Biochemist: Let's begin with the starting design, an antibody Fv against a MIP18 family-like domain-containing protein.

Target: MAGEDELLAALRQVYDPEVGINVVDLGLIYGVAQRDDCVHVEMTLTTPGCPLHDTIGQAVQRALLRVPGVARSEVELVWDPPWTPLMITDAGKRELGWA

Starting Fv: VH: QVQLVQSGAEVKKPGSSVKVSCEASGVTSSNLDISWVRQAPGQGLEWMGGILRLYGTINYAQKFQGRVTITADGLTSTVYMELSRLRSEDTAVYFCARIIEFSAAGITILDIWGQGTMVTVSA VL: DIQMTQSPSSLSASVGDRVTITCRASQSIGSNLNWYQQKPGKAPSLLIFSAFFLLSGVPSRFSGSGSGTDFTLTISSLQPEDFATYYCQQTYSYPWTFGQGTKVEIK

In silico complex, binder last:
């Protein structure tokens, strides 16, 4: 089983192409669950109509598969609750230059 | 720390052109969306146009269509605004500002601004 | 083009006063309204976006409200550093027009 810190570190390598901030610090990851060697991620997007949204989900899936102990990964795109800018982390705000 | 740094002040004659640069620093990505906004002395803010580099789209305010050209250099994270056929009323401070779009939330903002570039047009 | 009309054009107030600035759009823009503060010789700074979200680091004495055509920026207790010109801006449609500005002066 992979450690939660390793999973989050992998997810921080995936960026939202519109905003240019990693998906964890943009607040797009709603949940991460691991059972055995399978990781399931619930996430949202800031641009649900964006033609790149499948690409971001696939990047998340691939990033998780590189973590030792992860043999399978599943990404579920969810839209509830709707994303708002309040979900951006303090690190994300610093990376945006807001604080 | 994210900053937009613009080129220095310029003095130009009527009929000439000016090209102002806006370079992003403190970012990890070269794909920045930039608007250009000007302010004549003692006056308000006037949006001129912007570039959405991820999508390759450029929009100009109709008032400036045909005189303004916005270009980008992805290698240096630099965006340029060129204004041609200058007139005395083009005397202004020209700002670049970063565009952030959160499209799912329907939000568009100009969150970080360059320091401004004074362009003076006089005979 | 969508015209943005601010009221008043200027005002004088004392430290501690409640200050209200209004902005009216010539057609409905939903919540696509940003507020900026500009101090003399400086670039504008974003304060509020989407009518009511405060940008990180903006003091809580600032608030925004409104939707459609009528919008309000409120400073609940004016401070010396709030002496500035304030602009509204719509981002509903191109060109992204600004209001003409409201200058806030300390008495």

How does it sit?

Structural biologist: Every structure and binding outcome here is a prediction, with no measured affinity behind it. Numbering is sequential along each chain. Antibody residues carry HC or LC, for heavy or light chain, and unlabelled residues are the target's.

The third HC binding loop makes most of the contacts. HC Phe102 nestles among Val19, Leu26, Trp83, Ile88 and Trp98, while HC Ser103 hydrogen-bonds to Glu18 and Thr46. HC Arg98 bonds to the Leu96 backbone, and the LC covers Pro85, Leu86 and Trp98.

Biochemist: What does the mutation HC A104N do?

Structural biologist: HC Ala104 rests against Thr46, their backbones hydrogen-bonded. With asparagine, computed binding goes up. Those contacts remain, and the new residue also touches Leu45 and bonds to its backbone. An amide probably suits this loop's available backbone groups. This becomes the parent sequence, the best so far and the base for further variants.

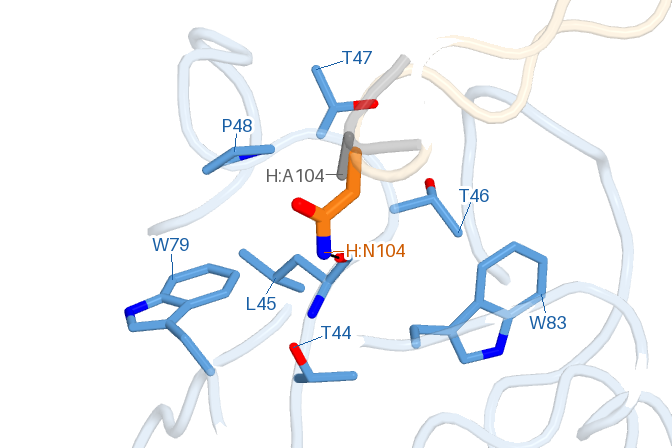
HC A104N near Leu45 and Thr46, with the old side chain gray, the new one orange and target residues blue. In every panel, a dashed line is a polar contact in that particular model; some don't hold up in repeat predictions, and the text doesn't count them.

Biochemist: And HC F102H with HC S103R?

Structural biologist: HC Phe102 occupies the hydrophobic patch, and HC Ser103 links Glu18 and Thr46. Predicted binding is far weaker, with no reliable placement of the antibody. Histidine may be too polar or arginine too bulky.

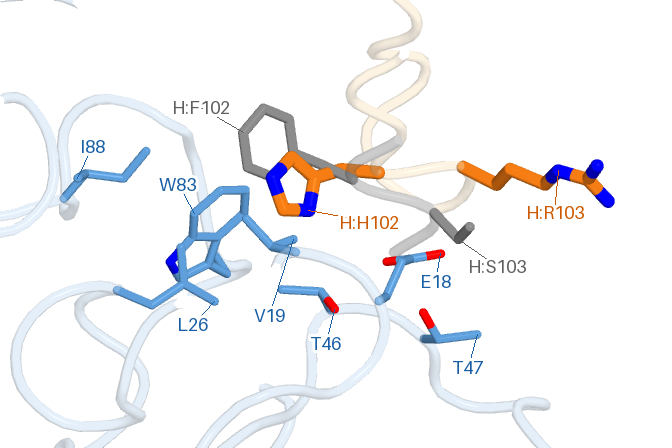
HC F102H and S103R overlaid on the parent's pose, near Glu18, Val19 and Trp83.

Biochemist: What about HC S103G with HC N104L?

Structural biologist: The parent residues hydrogen-bond to Glu18, Leu45 and Thr46. This pair is predicted to be very harmful and leaves the binding mode uncertain. Neither replacement has a side chain that can hydrogen-bond, a plausible cause.

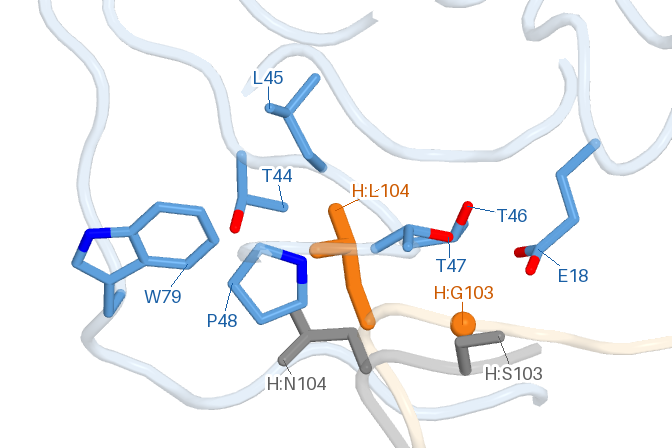
HC S103G and N104L overlaid on the parent's pose, near Glu18, Leu45 and Thr46.

Biochemist: How does HC L54F with LC F53Y fare?

Structural biologist: HC Leu54 touches Pro17 and Glu18; LC Phe53 lies against Pro85 and Leu86. Predicted binding is stronger. Both keep their partners, HC Phe54 also reaches the target's Leu52, and HC Val2 meets Gly97. The added ring may cover more surface, though neither mutation can be credited alone. Both enter the parent sequence.

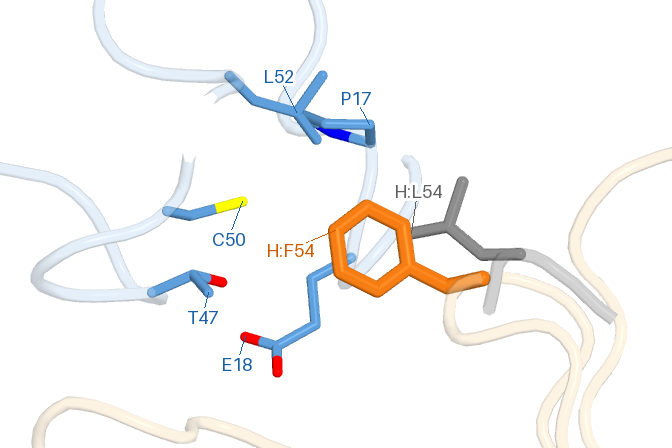
HC L54F beside the target's Pro17, Glu18 and Leu52.

Biochemist: Take HC F102L with HC D111S.

Structural biologist: Both original residues contact Trp98, HC Phe102 from the hydrophobic patch and HC Asp111 through a hydrogen bond. Computed binding goes down sharply, and no dependable pose emerges. Leucine may underfill the patch, or serine may fall short of Trp98.

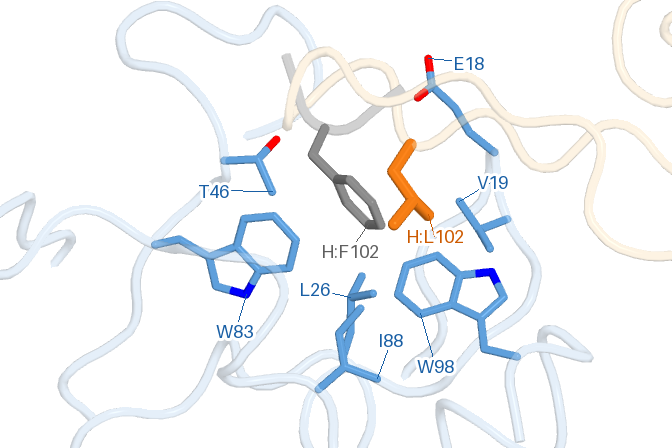
HC F102L among Val19, Trp83, Ile88 and Trp98.

Biochemist: What happens with LC Y53R and LC L55D?

Structural biologist: LC Tyr53 covers Pro85 and Leu86, and LC Leu55 leans on Trp98. Predicted binding is much weaker, and the complex cannot be modelled with confidence. Charged groups are probably costly to bury against these nonpolar residues.

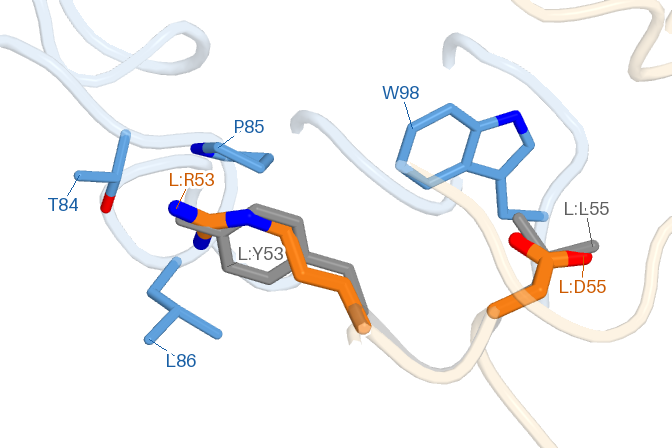
LC Y53R and L55D overlaid on the parent's pose, near Pro85, Leu86 and Trp98.

Biochemist: And HC N104L with LC Y53V?

Structural biologist: HC Asn104 bonds to the Leu45 and Thr46 backbones and now also touches Pro48 and Trp79; LC Tyr53 covers Pro85 and Leu86. The combination is predicted to be very harmful, with no trustworthy pose. Losing the amide, the ring or both could explain it.

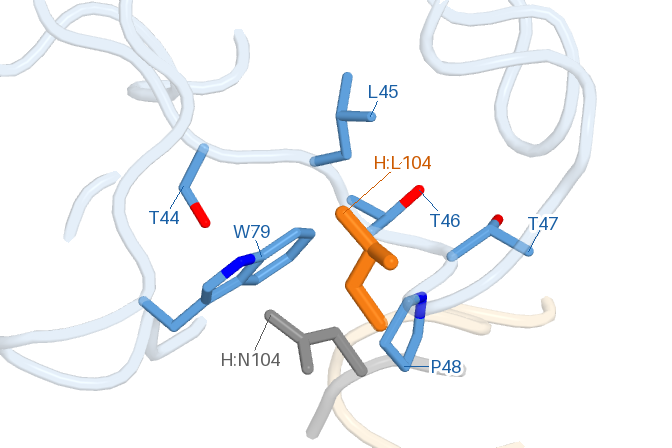
HC N104L overlaid on the parent's pose, near Leu45, Thr46 and Trp79.

Biochemist: What of LC F49W with LC L55F?

Structural biologist: Both parent residues touch Trp98, and LC Phe49 also meets Pro85. Computed binding goes down. The larger rings retain these partners, and HC Phe102 picks up Leu26, so the contacts offer no explanation. Crowding is one possibility.

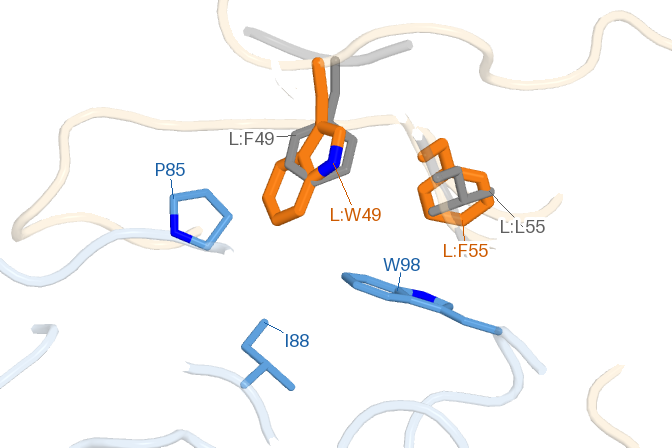
LC F49W and L55F beside Pro85 and Trp98.

Biochemist: How about HC N104Y with HC I112S?

Structural biologist: HC Asn104 bonds to Leu45 and Thr46, while HC Ile112 touches Gly97. Predicted binding is far weaker. The tyrosine reaches Trp83 but loses the Leu45 bond and the Pro48 and Trp79 contacts. HC Ser112 and HC Val2 leave Gly97, and HC Phe54 leaves Glu18. Either mutation could be unsettling the fit.

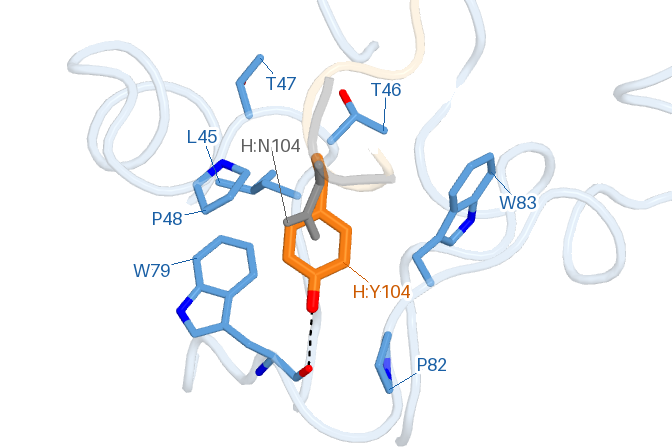
HC N104Y near Leu45, Thr46 and Trp83.

Biochemist: What does HC E101D do alone?

Structural biologist: HC Glu101 sits close to Glu18, acid beside acid. The shorter side chain is predicted to be harmful. The like charges remain neighbors, and the HC Ser103 backbone loses its bond to Glu18. Shortening apparently disturbs the loop without relieving the repulsion.

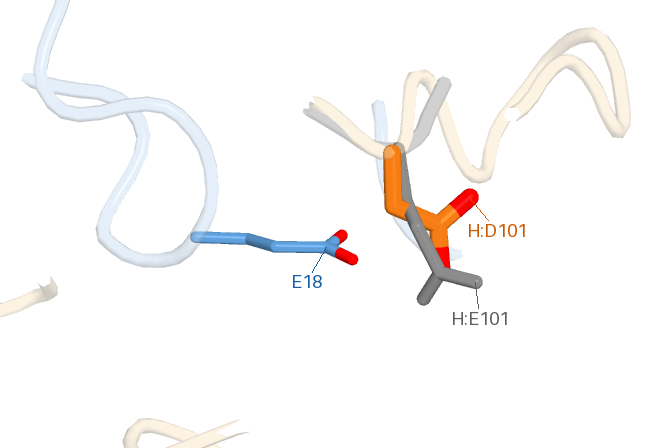
HC E101D beside Glu18.

Biochemist: And LC F49W with LC Y53Q?

Structural biologist: Both parent rings lie against Pro85, with LC Phe49 also on Trp98 and LC Tyr53 on Leu86. Computed binding goes down steeply. The tryptophan keeps only Pro85, and the glutamine merely grazes Leu86. HC Phe102 gains Pro85, but HC contacts with Gly97 and Glu18 slip. Poorer coverage of this nonpolar surface is the likely cost.

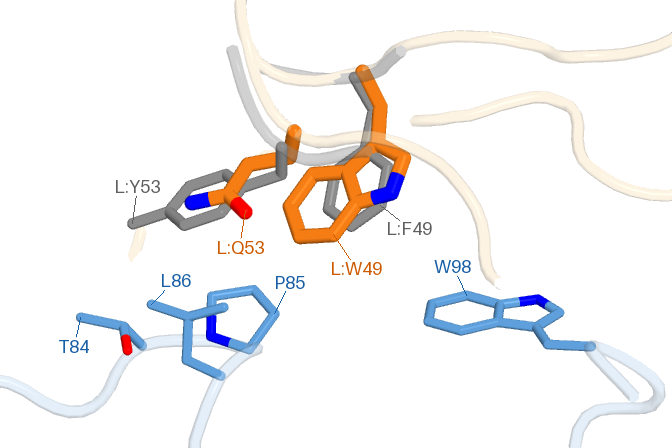
LC F49W and Y53Q near Pro85, Leu86 and Trp98.

Biochemist: What about HC F102W?

Structural biologist: HC Phe102 fits among Val19, Trp83, Ile88 and Trp98. With tryptophan, predicted binding is much weaker. It trades Val19 for Thr46 and Leu96, HC Ser103 loses its bonds to Glu18, and that acid ends up near HC Asp33 instead of HC Glu101. The bigger ring seems to shift the loop.

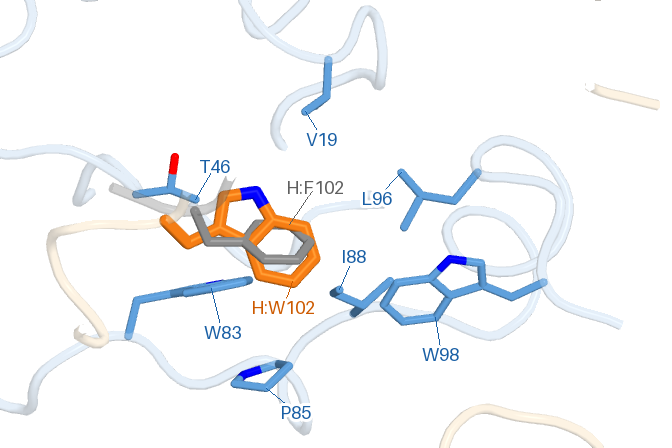
HC F102W among Val19, Trp83, Ile88 and Trp98.

Biochemist: How does HC E101T with HC N104Q fare?

Structural biologist: HC Glu101 faces the like charge of Glu18, and HC Asn104 bonds to Leu45 and Thr46. Together the mutations are predicted to be helpful. Threonine rests against Glu18 without a charge. Glutamine keeps the existing bonds and adds others to Thr44 and the Trp83 backbone, although HC Phe54 leaves the target's Leu52. Less repulsion and longer reach may both contribute. The parent sequence takes both.

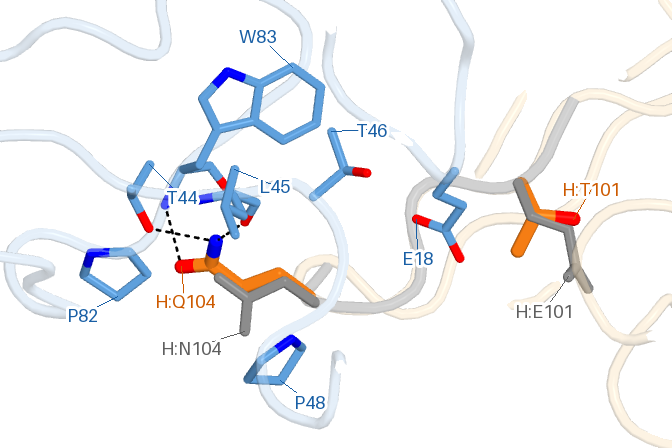
HC E101T and N104Q near Glu18, Thr44, Leu45 and Trp83.

Biochemist: And HC D33S with HC Q104N?

Structural biologist: HC Asp33 has no steady target contact, while HC Gln104 bonds to Thr44, Leu45, Thr46 and Trp83. Computed binding goes down. The serine finds no partner, and asparagine gives up Thr44 and Trp83. That suggests glutamine's length matters, though an indirect effect of the serine remains possible.

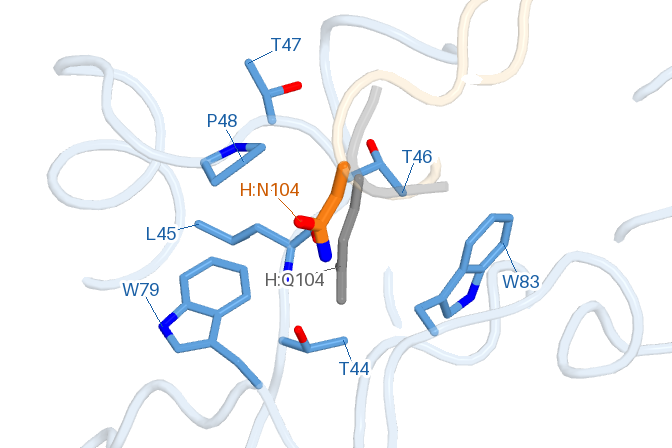
HC Q104N near Thr44, Leu45 and Trp83.

Biochemist: Take HC S103G with HC I109L.

Structural biologist: HC Ser103 bonds to Glu18 and Thr46 and touches Thr47; HC Ile109 contacts Trp98. Predicted binding is weaker. Glycine makes backbone bonds to Thr46 and Thr47 but releases Glu18, and leucine only brushes Trp98. Either loss could matter.

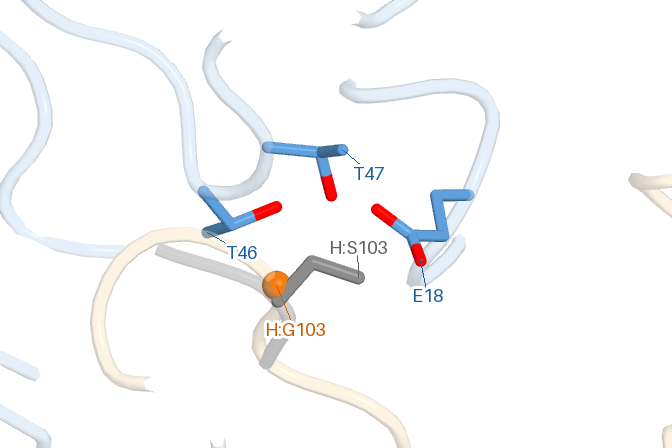
HC S103G near Glu18, Thr46 and Thr47.

Biochemist: What of HC F54S with HC S103H?

Structural biologist: HC Phe54 covers Pro17, Glu18 and Thr47, and HC Ser103 bridges Glu18 and Thr46. The pair is predicted to be harmful. The new serine scarcely reaches Pro17 or Glu18. Histidine still bonds to Glu18, but the backbone bonds at its position disappear, as does the bond from HC Asn31 to Pro17. Both changes probably loosen the fit.

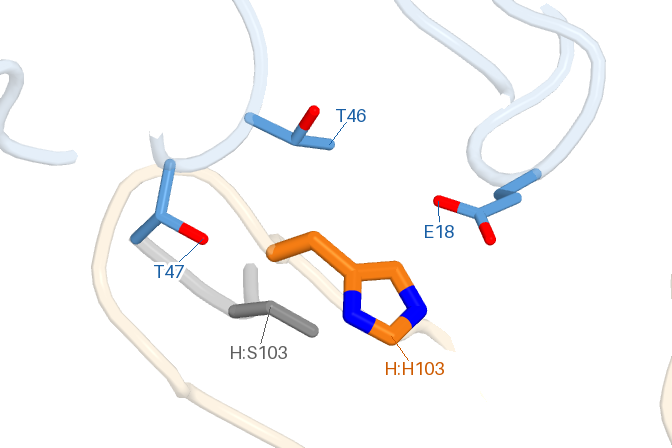
HC S103H near Glu18, Thr46 and Thr47.

Biochemist: And HC I58T with HC I109L?

Structural biologist: HC Ile58 has no lasting target contact, and HC Ile109 touches Trp98. These are predicted to be harmless, leaving computed binding about the same. Threonine stays clear of the target, leucine keeps Trp98, and HC Val2 leaves Gly97. Either aliphatic side chain seems adequate beside Trp98. The parent sequence stays unchanged.

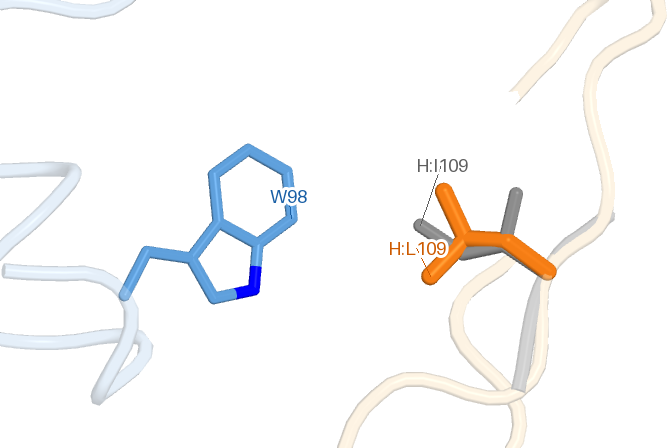
HC I109L beside Trp98.

Biochemist: What does HC S103G do by itself?

Structural biologist: HC Ser103 holds Glu18 through both side chain and backbone, and also bonds to Thr46. Computed binding goes down. Glycine bonds to Thr46 and Thr47 but loses Glu18, as does HC Thr101. The hydroxyl probably anchors that acid, and losing it could account for the earlier drop when this mutation accompanied HC I109L.

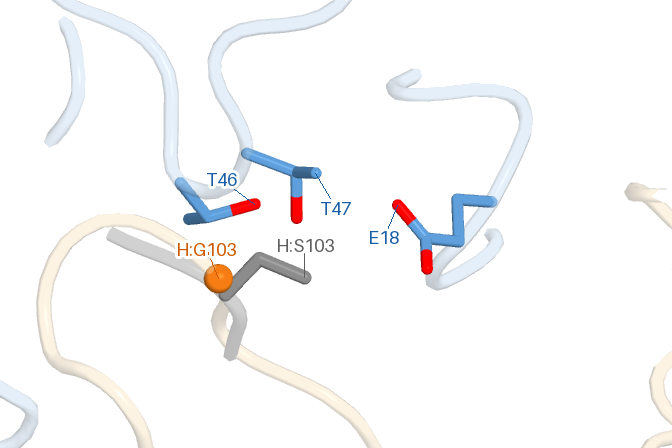
HC S103G alone, near Glu18, Thr46 and Thr47.

Biochemist: Which design comes out best?

Structural biologist: The one carrying HC L54F, HC E101T, HC A104Q and LC F53Y. Its predicted binding is far stronger than the starting design's, and its interface is modelled with confidence.

Final Fv: VH: QVQLVQSGAEVKKPGSSVKVSCEASGVTSSNLDISWVRQAPGQGLEWMGGILRFYGTINYAQKFQGRVTITADGLTSTVYMELSRLRSEDTAVYFCARIITFSQAGITILDIWGQGTMVTVSA VL: DIQMTQSPSSLSASVGDRVTITCRASQSIGSNLNWYQQKPGKAPSLLIFSAFYLLSGVPSRFSGSGSGTDFTLTISSLQPEDFATYYCQQTYSYPWTFGQGTKVEIK

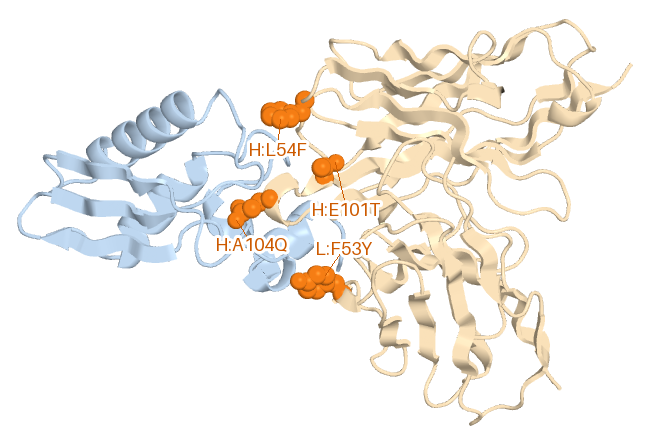
The whole final complex, with the target pale blue, the antibody pale orange and side chains that differ from the start as orange spheres.

Biochemist: So what does this target want from a binder?

Structural biologist: The predictions favor a closely fitted HC loop. That means phenylalanine at HC 102 for the hydrophobic patch, serine at HC 103 for Glu18 and Thr46, and an amide at HC 104, preferably glutamine, to bond with Thr44 and the surrounding backbone. Beside Glu18, they lean toward neutral threonine at HC 101 and a ring at HC 54.

Across Pro85, Leu86 and Trp98, they favor phenylalanine at LC 49, an aromatic at LC 53 and aliphatic side chains at LC 55 and HC 109, with HC Asp111 bonding to Trp98. They argue against charge on that nonpolar surface, acids near Glu18, larger rings in already filled sites, and giving up the loop's hydrogen bonds. Much of this rests on paired mutations, so individual preferences are less certain than the overall pattern.